# Side-chain replacements in a minibinder for a DUF222 protein

The target is a DUF222 domain-containing protein from Mycobacteroides abscessus, possibly just one domain of it. The binding site spans helices and adjoining loops toward the C-terminal end of this sequence.

Target: MSSIADSDAAEVLAGLCGAVDALSELDTSALTRHDRLTILRDVETLLRRIPTATHGIVNELVAGHVPGQFGGASLGDVLADTLRITRADARRRIRDAAELAPTVALTGTSIEPVLVATAAAQRAGTAGGDHIAVIRRFWDRVPRAVDAPRPG

Starting binder, a 65-residue helical minibinder: MSVKEFVEKFFKKNPKEFEELRELFKDDPELALKFLKERRNQLKKQGIPEEILDEMMKELIKRLK

Every structure and outcome here is a computed view of the interface, not a laboratory measurement. Each variant is built on the baseline, the best design so far, and compared with it.

## Binder helix 3

Where L43→F is made, the binder's predicted affinity slips. The ring keeps leucine's contact with target W139 and reaches P143, while binder K34 loses target A117. The extra bulk may fit poorly here.

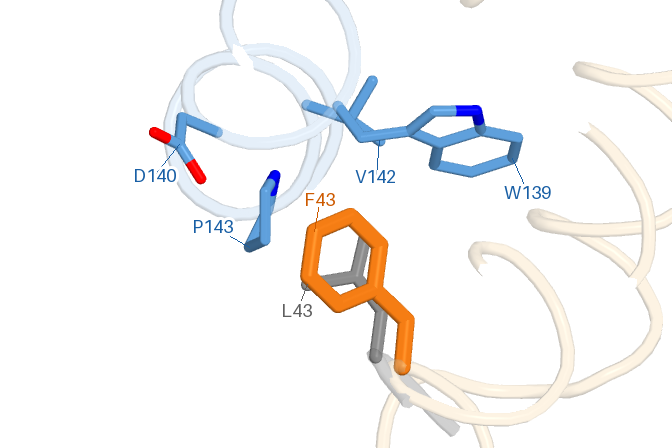
L43→F near target W139 and P143, with the old side chain gray, the new one orange and target residues blue. In every panel, a dashed line is a polar contact in that particular model; some don't hold up in repeat predictions, and the text doesn't count them.

E38→F yields a far looser predicted binder. Glutamate hydrogen-bonds to the target backbone at V116, A117 and T118, and to the T118 side chain. Phenylalanine cannot make these bonds, which probably explains why no reliable bound arrangement emerges.

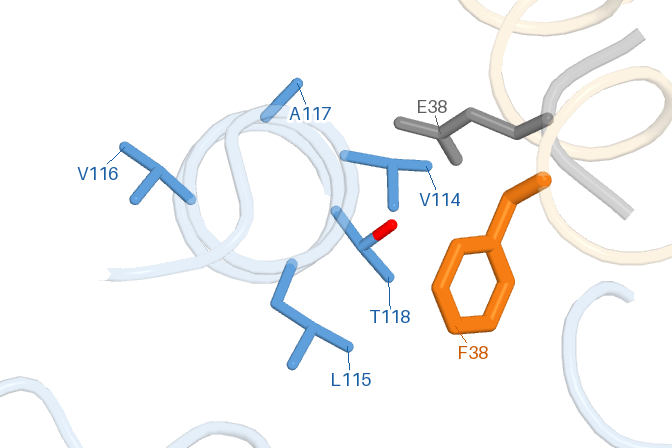
E38→F beside target V116, A117 and T118.

F35→V outperforms the baseline in predicted binding and is carried forward. Valine keeps target A117 and I135 but gives up T118, A121 and A127. Binder F10 gains target V134 and binder Q42 gains target L115, suggesting that the smaller side chain lets the helices settle closer.

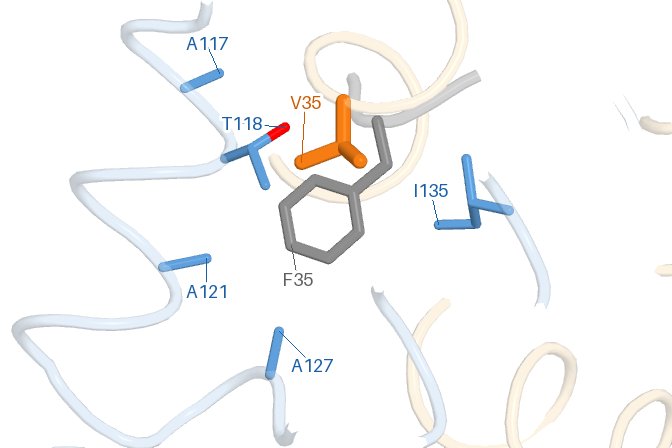
F35→V among target A117, T118, A121, A127 and I135.

## Binder helices 1 and 2

The E20→K variant shows essentially unchanged predicted binding. Lysine turns a like-charge approach to target D130 into a salt bridge, yet the baseline stays. Water may weaken both charge interactions.

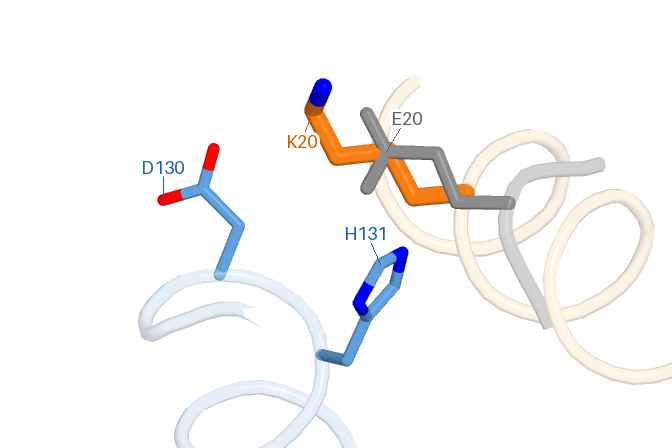
E20→K beside target D130 and H131.

The predicted outcome for F6→A with K9→R is a gain, and both enter the baseline. F6 lies against target F138, R141, V142 and A145, whereas alanine only grazes V142, A145 and V146. Neither side chain at position 9 holds a steady contact. Binder F10 gains target V142 and binder M56 gains target P143, though other contacts go. Relief of crowding is plausible, but neither replacement is isolated.

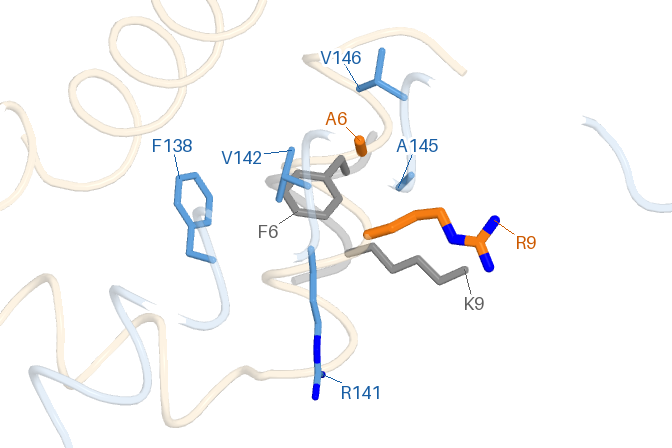
F6→A and K9→R, with target F138, R141, V142, A145 and V146.

Following L21→R and L53→V, the binder is expected to bind far less tightly. Arginine loses leucine's contact with target I135 and brings positive charge near target R137. Position 53 still touches target W139. Charge on a hydrophobic patch is the likelier problem, though valine may contribute.

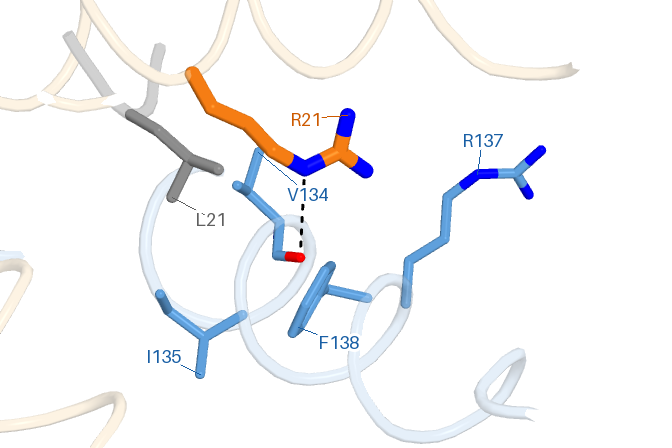
L21→R beside target V134, I135, R137 and F138.

## Binder helices 3 and 4 around target W139

Where R40→V and M56→E are made together, predicted affinity falls steeply, and the complex cannot be modelled with confidence. In the baseline both residues touch target W139, and M56 also meets F138, V142 and P143. Burying a carboxylate there is probably costly, but the shortening of R40 may share the blame.

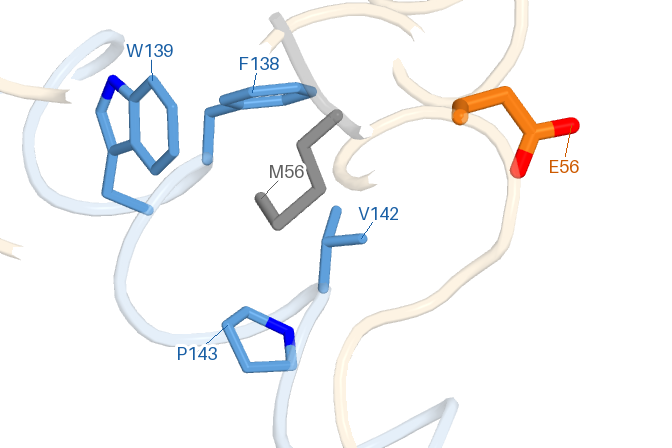
M56→E laid onto the earlier design's pose, beside target F138, W139, V142 and P143.

R39→W yields a binder predicted to be about equivalent to the baseline, which stays. Arginine forms a salt bridge with target E99 but sits near the positive R95 and R136. Tryptophan drops these charge interactions, touches target I135 and hydrogen-bonds to T118. The changes appear to cancel.

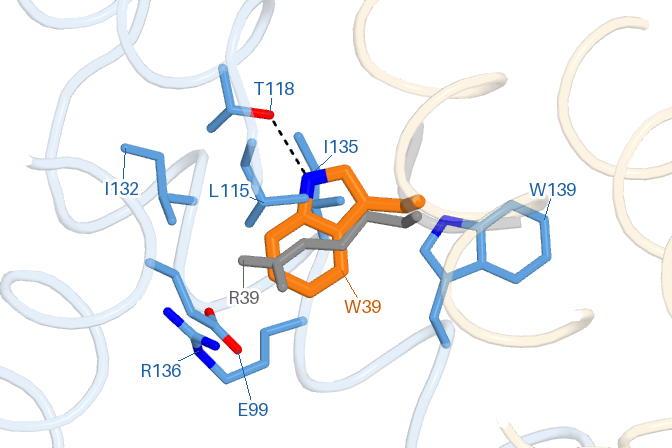
R39→W among target E99, L115, T118, I135, R136 and W139.

## Binder helices 2 and 3, from target V114 to I135

E20→R roughly matches the baseline in predicted binding and is not kept. Arginine removes the like-charge pairing with target D130 but only brushes D130 and H131. As with lysine, reversing the charge brings no evident benefit.

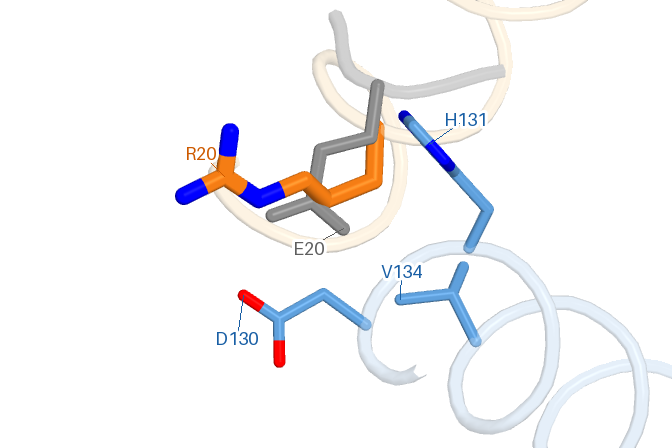
E20→R near target D130, H131 and V134.

The Q42→R variant shows about the same predicted binding and is set aside. Glutamine skims target E99, V114 and L115. Arginine rests against V114 without forming a salt bridge to E99, so its charge seems to go unused.

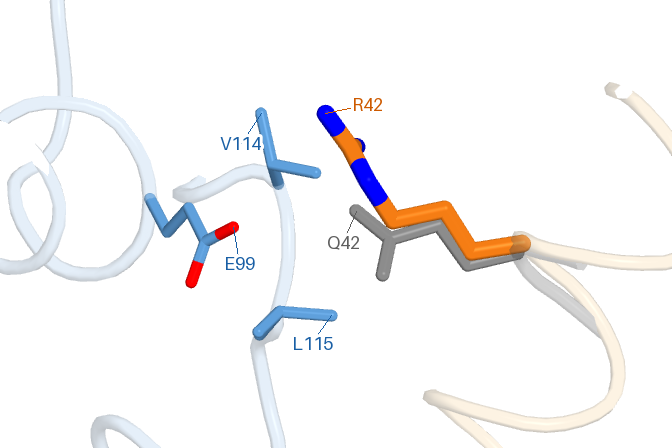
Q42→R near target E99, V114 and L115.

The modelled outcome for L21→F is a loss. Both side chains touch target V134 and I135, and neighboring binder residues even gain contacts. The contacts do not explain the decline, though the rigid ring may fit less well.

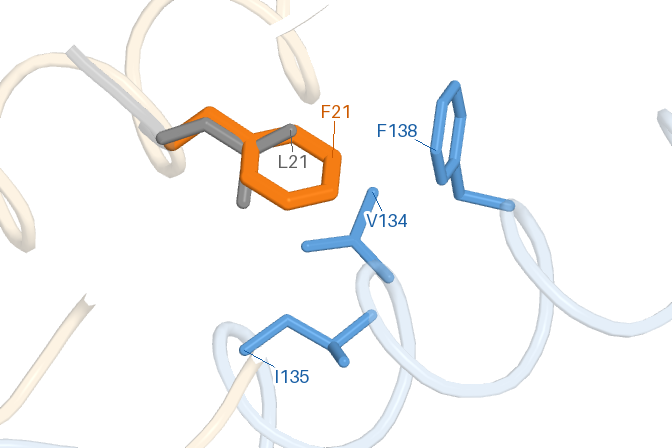
L21→F beside target V134, I135 and F138.

Following K34→M, the binder is expected to bind about as tightly as the baseline, which stays. Methionine firms up lysine's faint contact with target A117, but a lone alanine probably offers too little surface to matter.

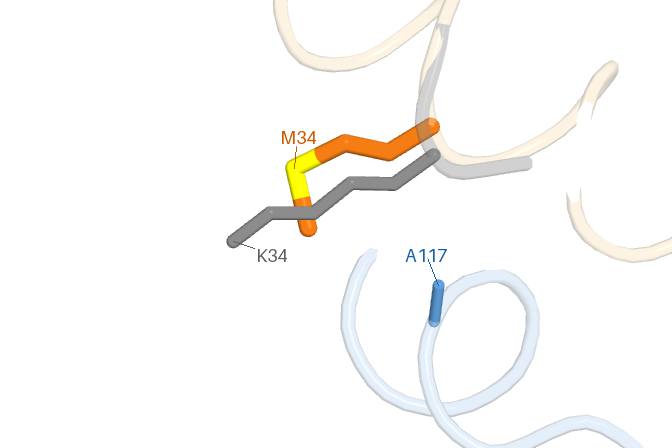
K34→M beside target A117.

Where E20→M is made, predicted affinity is preserved, and the baseline again stands. Methionine lies against target D130 and H131 with no charge to repel. Negative, positive and neutral side chains thus fare alike at this position.

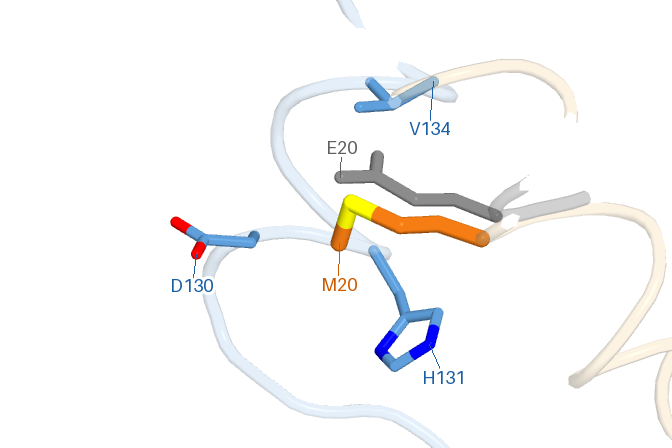
E20→M near target D130, H131 and V134.

E38→M yields a far looser predicted binder, with no dependable placement on the target. Methionine is close to glutamate in size but cannot reproduce its hydrogen bonds to target V116, A117 and T118. Taken with the phenylalanine result, this points to lost polar bonding more than to bulk.

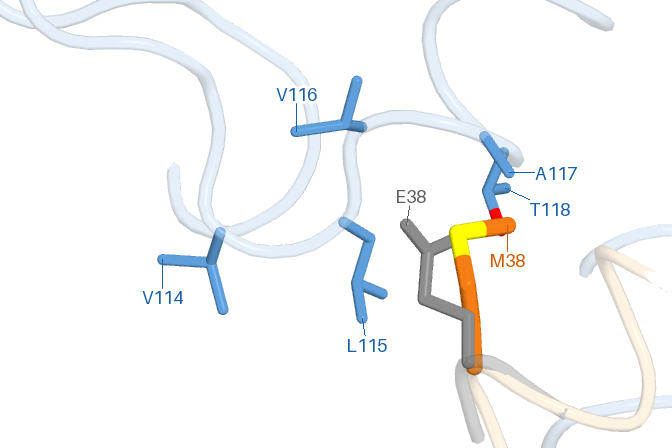
E38→M laid onto the earlier design's pose, beside target V116, A117 and T118.

## Binder helices 1 and 2 along target V134 to V142

F10→L about matches the baseline in predicted binding and is not adopted. Leucine keeps target R137 and F138 but releases V142, which binder V7 picks up. An aromatic ring seems dispensable here.

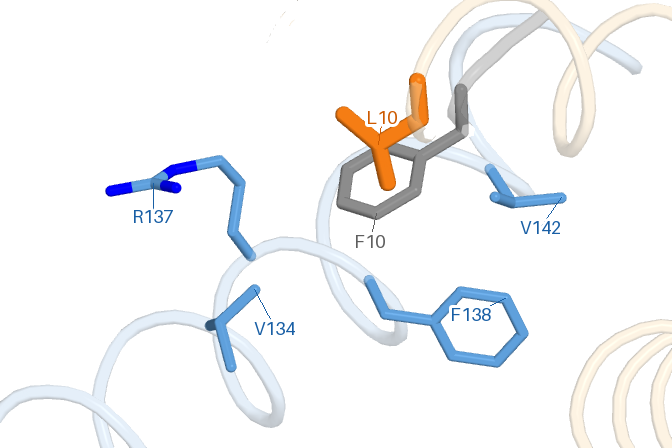
F10→L beside target R137, F138 and V142.

The E17→L variant shows improved predicted binding and becomes the baseline. Glutamate touches target V134 and forms a salt bridge with R137. Leucine instead nestles against R137, F138 and R141, and binder N14 gains a hydrogen bond to target R141. Covering the ring and the arginines' nonpolar stems seems worth more than the ion pair.

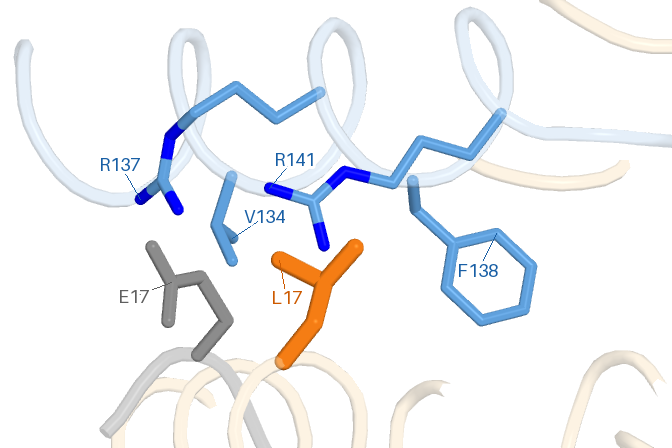
E17→L among target V134, R137, F138 and R141.

The predicted outcome for L21→D is a large loss. Leucine now touches target V134, I135 and F138, and aspartate keeps only V134 of these. It forms a salt bridge with target R137, while binder E20 loses its own. That exchange apparently cannot repay the lost hydrophobic contact.

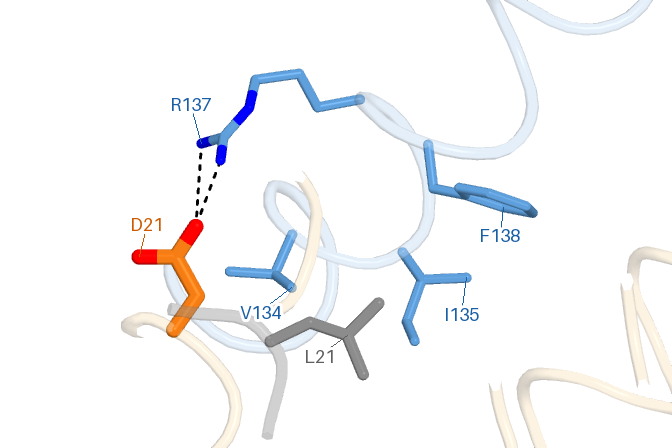
L21→D beside target V134, I135, R137 and F138.

Following L21→F on this newer baseline, the binder is again expected to bind less tightly. The ring keeps target V134 and I135 but misses F138, and binder L36 loses both its contact with F138 and its backbone hydrogen bond to target W139. Leucine's shape seems to matter as well as its hydrophobicity.

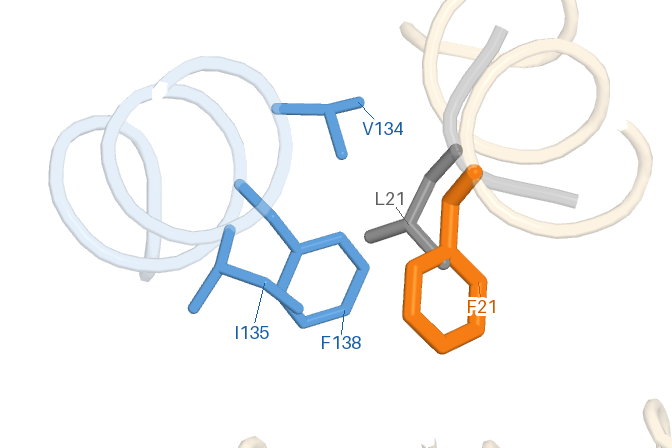
L21→F with target V134, I135 and F138.

## The complex and the target's preferences

The best design carries F6→A, K9→R, E17→L and F35→V. It is predicted to bind far better than the start, with a confidently modelled interface.

Final binder: MSVKEAVERFFKKNPKLFEELRELFKDDPELALKVLKERRNQLKKQGIPEEILDEMMKELIKRLK

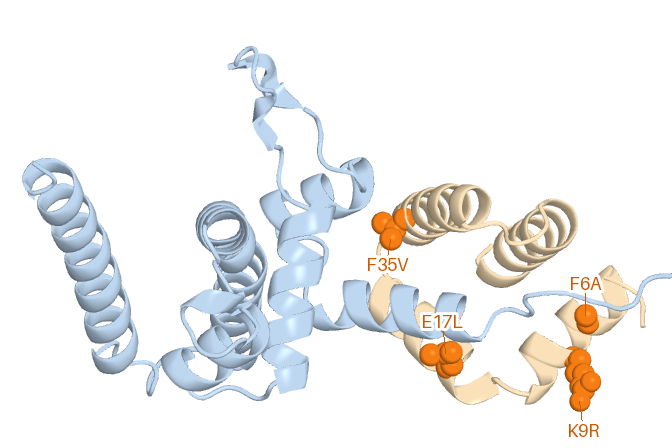
The whole final complex, with the target pale blue, the binder pale orange and side chains that differ from the start as orange spheres.

The predictions favor a polar anchor beside a fitted hydrophobic face. Binder E38 supplies the anchor, accepting hydrogen bonds from the target's V116–T118 backbone, and neither nonpolar replacement can stand in for it. The hydrophobic face covers target V134, I135, F138 and W139. It does best with leucine at binder positions 17, 21 and 43 and valine at 35. Binder L36, M56 and L60 also cover target F138 and W139, though none is tested alone. Alanine at 6 and arginine at 9 are supported only as a pair.

Binder positions 10, 20, 34, 39 and 42 tolerate the replacements tried, and a new salt bridge does not by itself improve predicted binding. The predictions argue against phenylalanine at 21, 35 or 43, against charge at 21, and against pairing glutamate at 56 with valine at 40.